# Side-chain changes in a nanobody designed against a bacterial cold-shock protein

The target was a bacterial cold-shock DNA-binding protein.

Target sequence: MMQGKVKWFNNDKGYGFIEYDKLSDIFVHYSAIIKDGYKTLNEGAIVDFKLIETSKGLQAIDVVEQEMTTIK

Starting nanobody, numbered sequentially along the chain: QVQLAESGGGLVQAGGSLRLSCAASGRTERLYAAGWFRQAPGKERDFVAGIIWKTGGAYYADSVKGRFTITRDNYKNTLYLQMDSLKPEDTAVYYCKGLYINRSTSSLGEVWGQGTLVTVSS

Structure prediction before any mutation:
């Protein structure tokens, strides 16, 4: 299980990228998002995910956005 | 398991050049990306340059663009950093880093070399 921060996610195209390491961003398609309702990710949100190797490169799967928790 | 070993550091005058090498060994077919980082005294470890192993696509920190060139040799499993027009602010311990695919855990693992010191005198 890996953890990263959503770099950006384009709702119209249904994909985005997760910042994981300075050496590589990780592609995420909306179909890999585990979420009730409309499958999207918030820019800057922390996500947990797994990797799969595809012919087009590495992709995130089983992507879970961490809930926004108000500490105050 | 992937292991990395750096070499080529040393003392050089400003305006000079050095070439760093990073030899990868072990299960090198698992390498996905590799790159160079550096740490000056009292500073955090900063990104210098990276390369995607399969494609050879290279990218650089702004502070080294036009002066440093990252390359890799697939036959030798070796990563290189050619450093030209060196400045005193380039003085640091340079670390090689690799990202490798761990298919059993569906994740990326990371590996670091031990570092090689580069000192640029004015």
């Amino acid at each position: 299980m890996m953890q990263g921060k959503v770099k950006w996610f384009n709702n119209d195209k249904g994909y985005g990228f997760i910042e994981y390491d300075k050496l590589s961003d990780i592609f995420v398609h909306y179909s890999a998002i585990i979420k009730d309702g409309y499958k999207t990710l918030n820019e800057g949100a922390i996500v947990d995910f797994k990797l799969i190797e595809t012919s087009k490169g590495l992709q995130a799967i089983d992507v879970v956005e961490q809930e926004m928790t108000t500490i105050k | 398991q992937v292991q990395l070993a750096e070499s080529g550091g040393g003392l050089v005058q400003a305006g000079g050049s050095l070439r760093l090498s990073c030899a990868a060994s072990g299960r090198t077919e698992r390498l996905y990306a590799a790159g160079w980082f550096r740490q000056a005294p009292g500073k955090e470890r900063d990104f210098v340059a990276g390369i995607i192993w399969k494609t050879g696509g290279a990218y650089y920190a702004d502070s080294v663009k036009g002066r440093f060139t990252i390359t890799r040799d697939n036959y030798k499993n070796t990563l290189y950093l050619q450093m030209d027009s060196l400045k005193p602010e380039d003085t640091a311990v340079y670390y090689c880093k690799g990202l490798y695919i761990n298919r059993s855990t569906s994740s990326l693992g990371e590996v670091w070399g031990q570092g090689t010191l580069v000192t640029v005198s004015s």

All structures and binding changes reported here were predicted by computation, not observed in experiments.

## 1. R103H and L108F

Both changes lay in the binder's CDR3, where R103 formed a salt bridge with target E53 and L108 rested against target M2, Y20, L51 and L58. Predicted affinity was roughly maintained, and the starting design remained the running best.

H103 touched E53 without a salt bridge, and F108 additionally reached target I26. Binder E110 gained a hydrogen bond to target Y20, while binder I101 lost contact with E53. These gains and losses may have cancelled.

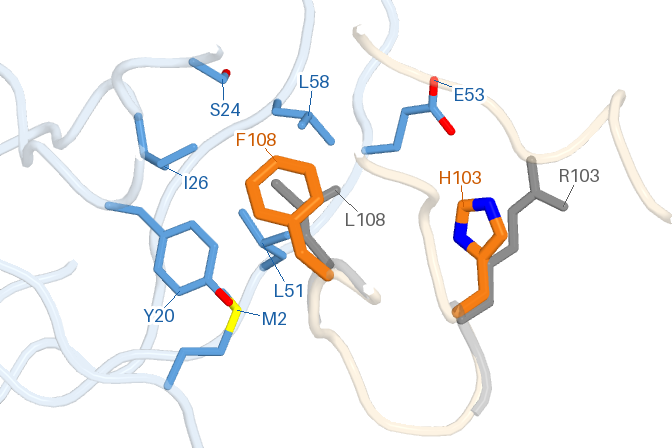
R103H and L108F near target M2, Y20, I26, L51, E53 and L58, with old side chains gray, new ones orange and target residues blue. Here and below, any dashes link polar atoms that lie close in one sampled model; the text follows the consensus of the predictions, so the two can differ.

## 2. G35A

Binder G35, in CDR1, only grazed target L23. If tested, G35A would be expected to fall behind the running best, so it was dropped.

The complex could not be modelled reliably. Glycine has no side chain, and this site may have lacked room for even a methyl group.

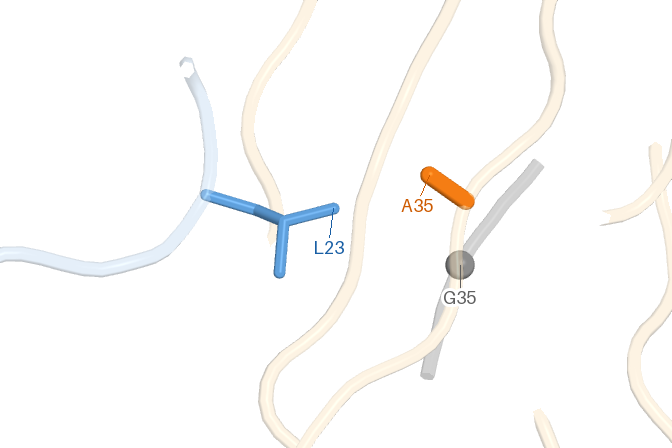
G35A beside target L23.

## 3. L99F and L108F

Two CDR3 leucines became phenylalanine: L99, which contacted target D21 and L23, and L108, which contacted target M2, Y20, L51 and L58. This candidate showed a large loss in computed affinity and was set aside.

No dependable binding geometry emerged. L108F had been tolerated in candidate 1, making crowding at position 99 plausible, although L99F was not tried alone.

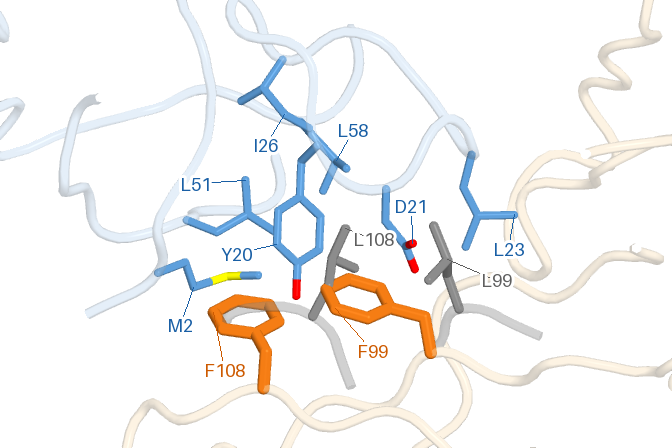
L99F and L108F among target M2, Y20, D21, L23, L51 and L58.

## 4. Y32M, A34V and L108W

In CDR1, Y32 lay against target L58 and A34 brushed target L23, while L108 in CDR3 occupied the hydrophobic patch around target Y20. With Y32M, A34V and L108W, modelled affinity appeared far lower than that of the running best, which was retained.

The binder's placement was uncertain. Tryptophan may have been too bulky for the patch, but either CDR1 change could also have contributed.

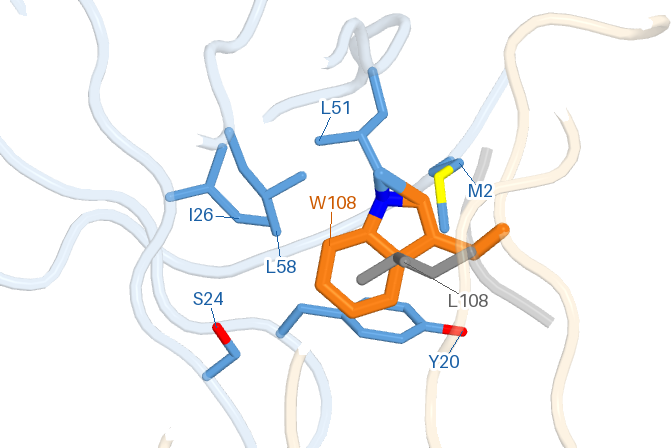
L108W with target M2, Y20, I26, L51 and L58.

## 5. Y32F, R103S and S106D

Binder Y32 touched target L58, R103 paired with target E53, and S106 shared a backbone-to-backbone hydrogen bond with target L51. After these changes, predicted affinity worsened, and none was kept.

F32 held on to L58 and added target S24. However, S103 had no stable contact, and D106 lost the backbone bond, merely skimming target M2 and L51. The loss of polar links from CDR3 may have outweighed the extra packing.

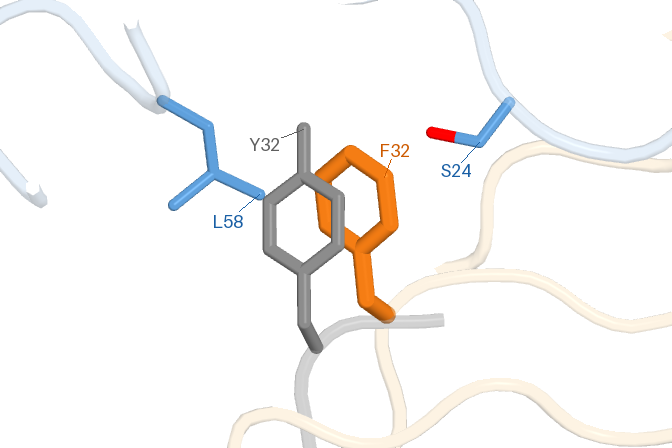
Y32F next to target S24 and L58.

## 6. Y32L, S106I and L108R

This candidate altered binder Y32, beside target L58; S106, bonded to the backbone of target L51; and L108, on the hydrophobic patch. In a test, it would be expected to trail the running best by a wide margin, and it was discarded.

Its contacts could not be assigned with confidence. Burying arginine's charge among nonpolar side chains is usually costly, which offered one possible explanation.

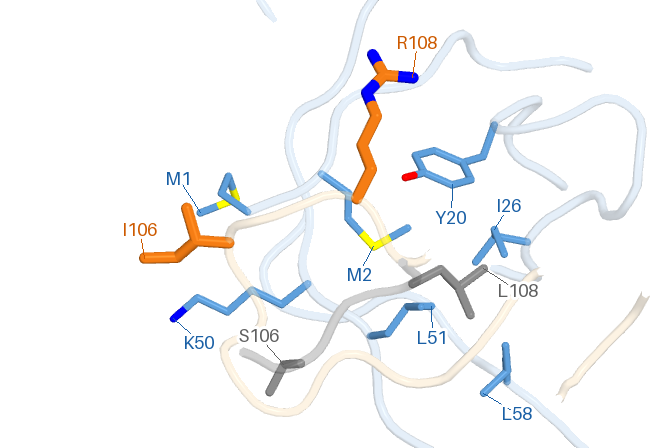
L108R and S106I laid onto the earlier design's pose, near target M2, Y20, K50, L51 and L58.

## 7. G35Q and L108R

Binder G35 had marginal contact with target L23, whereas L108 sat against target M2, Y20, L51 and L58. Assessed against the target, the variant gave a large predicted loss in affinity and was not adopted.

Again, no reliable complex was obtained. The result was consistent with limited space at position 35, an unfavorable charge at position 108, or both.

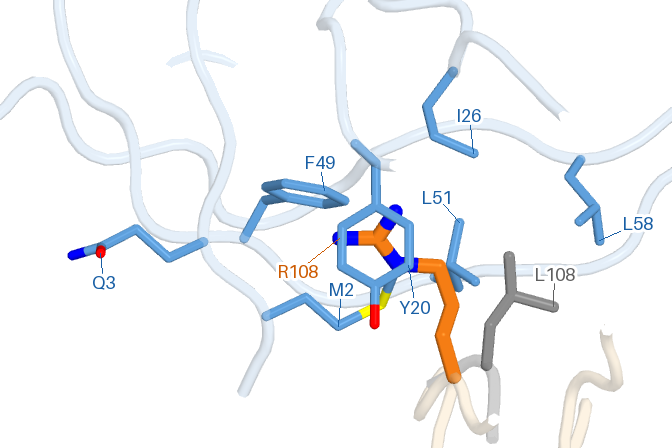
L108R superimposed on the earlier design's pose, with target M2, Y20, I26, F49, L51 and L58.

## 8. E110D

Binder E110, in CDR3, held a negative charge close to the likewise negative target D21. The predicted affinity of E110D seemed about the same as that of the running best, which stayed in place.

Aspartate is shorter by one methylene group, but D110 still lay near D21, so any repulsion probably persisted.

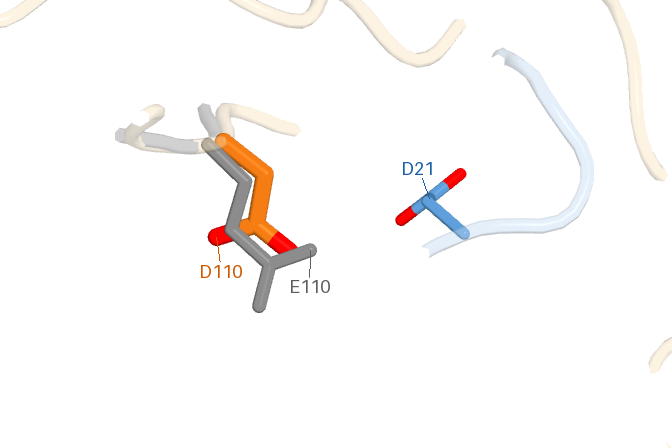
E110D beside target D21.

## 9. S106M, S107T and E110D

In CDR3, S106 bonded to the backbone of target L51, S107 touched target M2, and E110 sat near target D21. With all three replaced, predicted affinity improved, and this candidate became the running best.

M106 lay against target L51 and I52 in place of the backbone bond, T107 kept the M2 contact, and D110 remained near D21. Binder I101 no longer touched target E53. Because E110D alone had made little difference, added nonpolar surface at positions 106 and 107 was a likely contributor, though their effects were not separated.

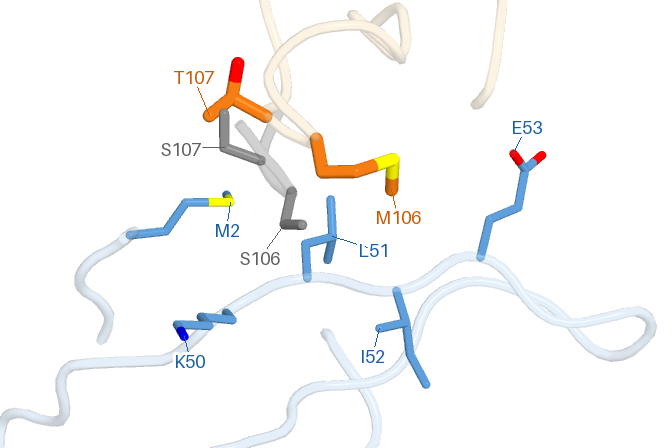
S106M and S107T with target M2, K50, L51, I52 and E53.

## 10. A33G, Y59F and L108N

Binder A33 in CDR1 and Y59 in CDR2 both touched target L23, and Y59 also hydrogen-bonded to its backbone. L108 still occupied the hydrophobic patch. If tested, the candidate would be expected to finish far behind the running best, so it was not carried forward.

Its binding geometry was unresolved. The changes removed a methyl group and a hydroxyl beside L23 and made position 108 polar, any of which might have been costly.

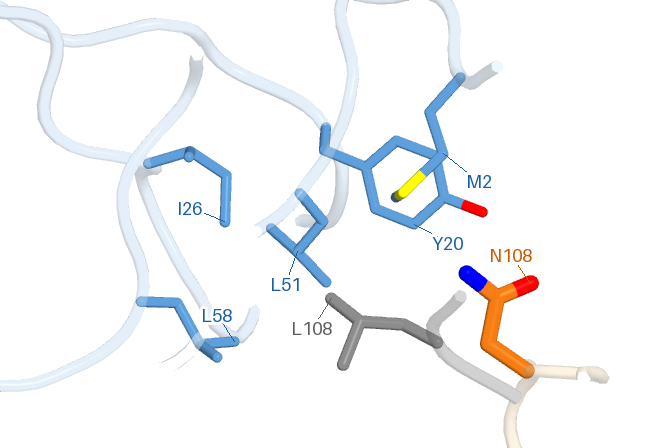
L108N laid onto the earlier design's pose, among target M2, Y20, I26, L51 and L58.

## 11. I52N and L99V

Binder I52, in CDR2, lightly brushed target L23 and S24, while L99, in CDR3, pressed against target D21 and L23. The variant produced a gain in computed affinity and became the running best.

N52 made no persistent contact, and V99 touched target Y20 and L23. New hydrogen bonds joined binder Y32 to the backbone of target D25 and binder D110 to Y20, although binder L108 lost target L58. A smaller residue at position 99 may have let the surfaces settle together, but a contribution from I52N could not be excluded.

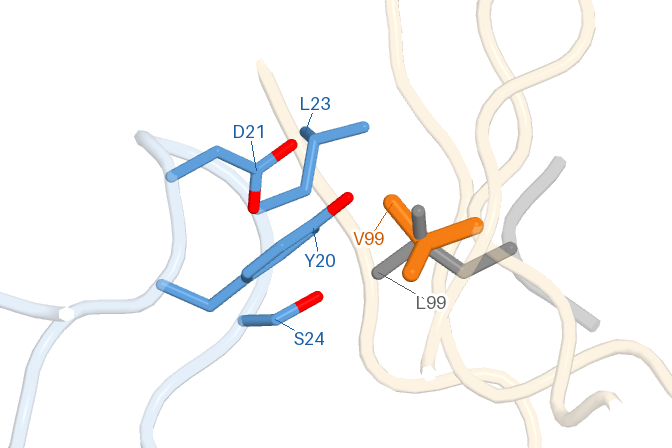
L99V with target Y20, D21, L23 and S24.

## 12. K54R

Binder K54, in CDR2, scarcely reached target S55. The modelled affinity of K54R appeared similar to that of the running best, and lysine was retained.

R54 made only glancing contact with target K56 and G57. Exchanging positive side chains at the edge of the interface probably mattered little.

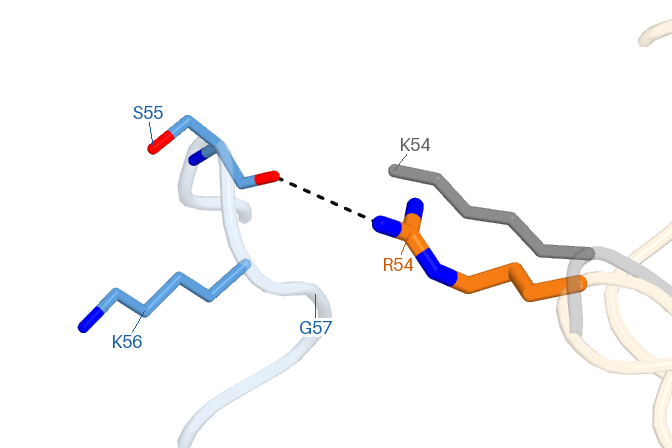
K54R near target S55, K56 and G57.

## 13. A33R

Binder A33, in CDR1, rested on target L23. With A33R, predicted affinity improved, and the change joined the running best.

R33 kept the L23 contact and extended to target S24. No salt bridge appeared, so the benefit may have come from packing along arginine's long, flexible side chain.

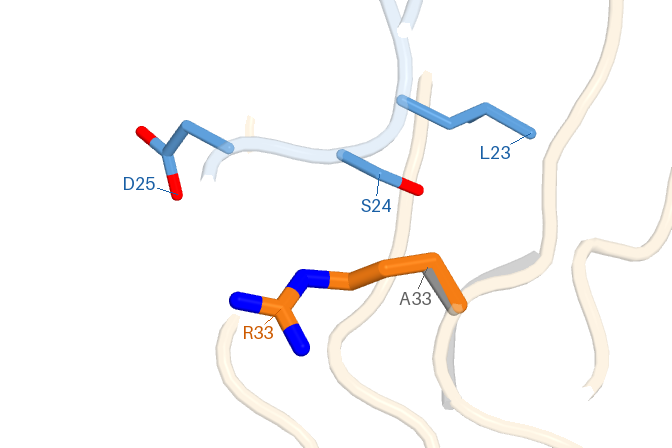
A33R with target L23, S24 and D25.

## 14. R33Y

Binder R33, which touched target L23 and S24, was changed to tyrosine. In a test, R33Y would be expected to come out behind the running best, so arginine stayed.

Y33 retained those contacts, added target I26 and L58, and hydrogen-bonded to the backbone of target D25. Neighboring binder Y32 lost its own D25 bond and its contacts with S24 and I26, instead touching and hydrogen-bonding to target E53. Binder I101 gained target L51. The new ring apparently displaced Y32, at a cost its own contacts did not repay.

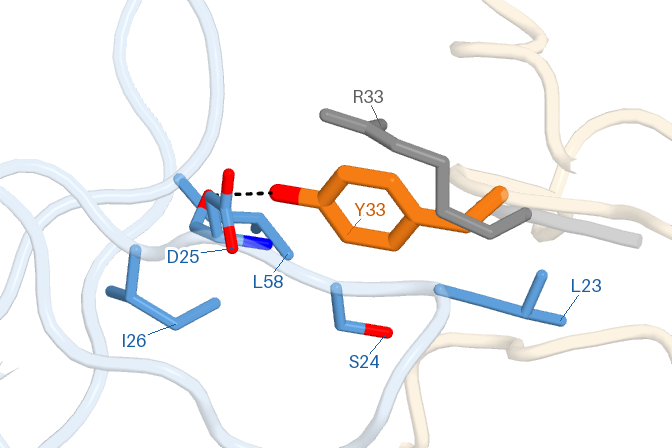
R33Y among target L23, S24, D25, I26 and L58.

## 15. R33A, G57S and V99L

Binder R33 contacted target L23 and S24, V99 contacted target Y20 and L23, and G57 in CDR2 had no consistent target partner. This variant showed a large loss in predicted affinity and was rejected.

A33 touched only L23, S57 remained unengaged, and L99 met target D21, L23 and S24. Binder Y32 lost its bond to target D25 and its contact with I26, and D110 lost its bond to Y20. Binder L108 regained target L58 and bonded to Y20 through its own backbone. Undoing A33R probably explained part of the decline, and the bonds lost were those gained in candidate 11, suggesting a role for V99L too.

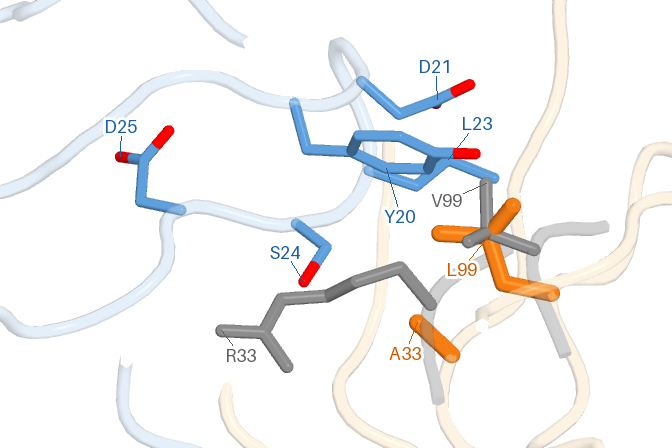
V99L and R33A with target Y20, D21, L23, S24 and D25.

## 16. Y32Q, I101L and L108F

Binder Y32 contacted target S24, I26 and L58 and bonded to the D25 backbone. In CDR3, I101 touched target L58, and L108 touched target M2, Y20 and L51. The candidate's computed affinity seemed level with that of the running best, which was kept.

Q32 and L101 each touched only L58, while F108 added I26 and L58. Binder R33 gained a hydrogen bond to the backbone of target L23. These additions may have compensated for the missing tyrosine.

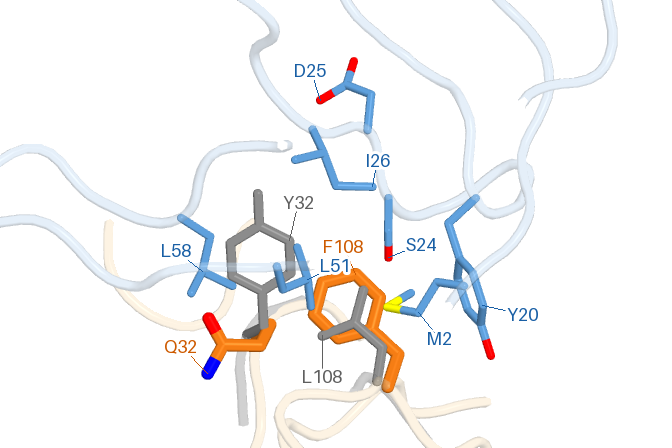
L108F and Y32Q with target M2, Y20, S24, D25, I26, L51 and L58.

## Final design

The best design overall was candidate 13, carrying A33R, I52N, L99V, S106M, S107T and E110D. It was predicted to bind far better than the starting nanobody, and its interface was modelled with confidence.

Final sequence: QVQLAESGGGLVQAGGSLRLSCAASGRTERLYRAGWFRQAPGKERDFVAGINWKTGGAYYADSVKGRFTITRDNYKNTLYLQMDSLKPEDTAVYYCKGVYINRSTMTLGDVWGQGTLVTVSS

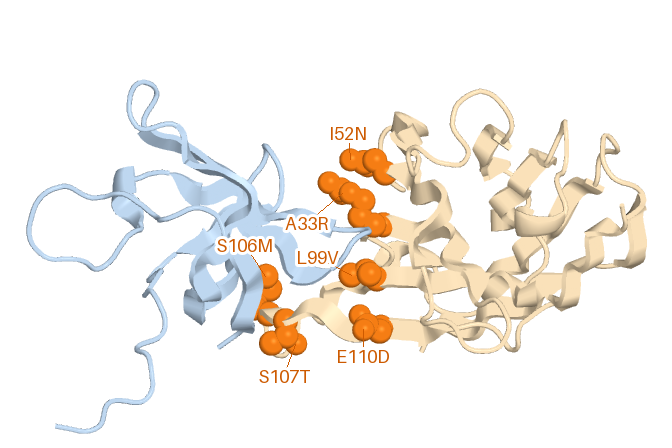
The whole final complex, with the target pale blue, the binder pale orange and side chains that differ from the start as orange spheres.

## What the predictions favored

The predictions favored a binder that surrounded target loop residue L23 with R33, F37, F47, Y59, K97 and V99. Arginine was preferred to alanine or tyrosine at position 33, the only gain traced to a single change. Compact valine at 99 and glycine at 35 appeared to suit this region. Polar links ran from binder K97 and R103 to target D21 and E53, from Y32 and Y59 to the target backbone, and from D110 to target Y20.

On the target's hydrophobic surface around M2, Y20 and L51, the favored designs presented leucine at 108, with phenylalanine apparently tolerated, alongside methionine at 106 and threonine at 107.

The predictions argued against enlarging G35 or displacing Y32 with a second tyrosine. Less certainly, because other changes accompanied them, they disfavored phenylalanine at 99, serine at 103, aspartate at 106, and arginine, asparagine or tryptophan at 108.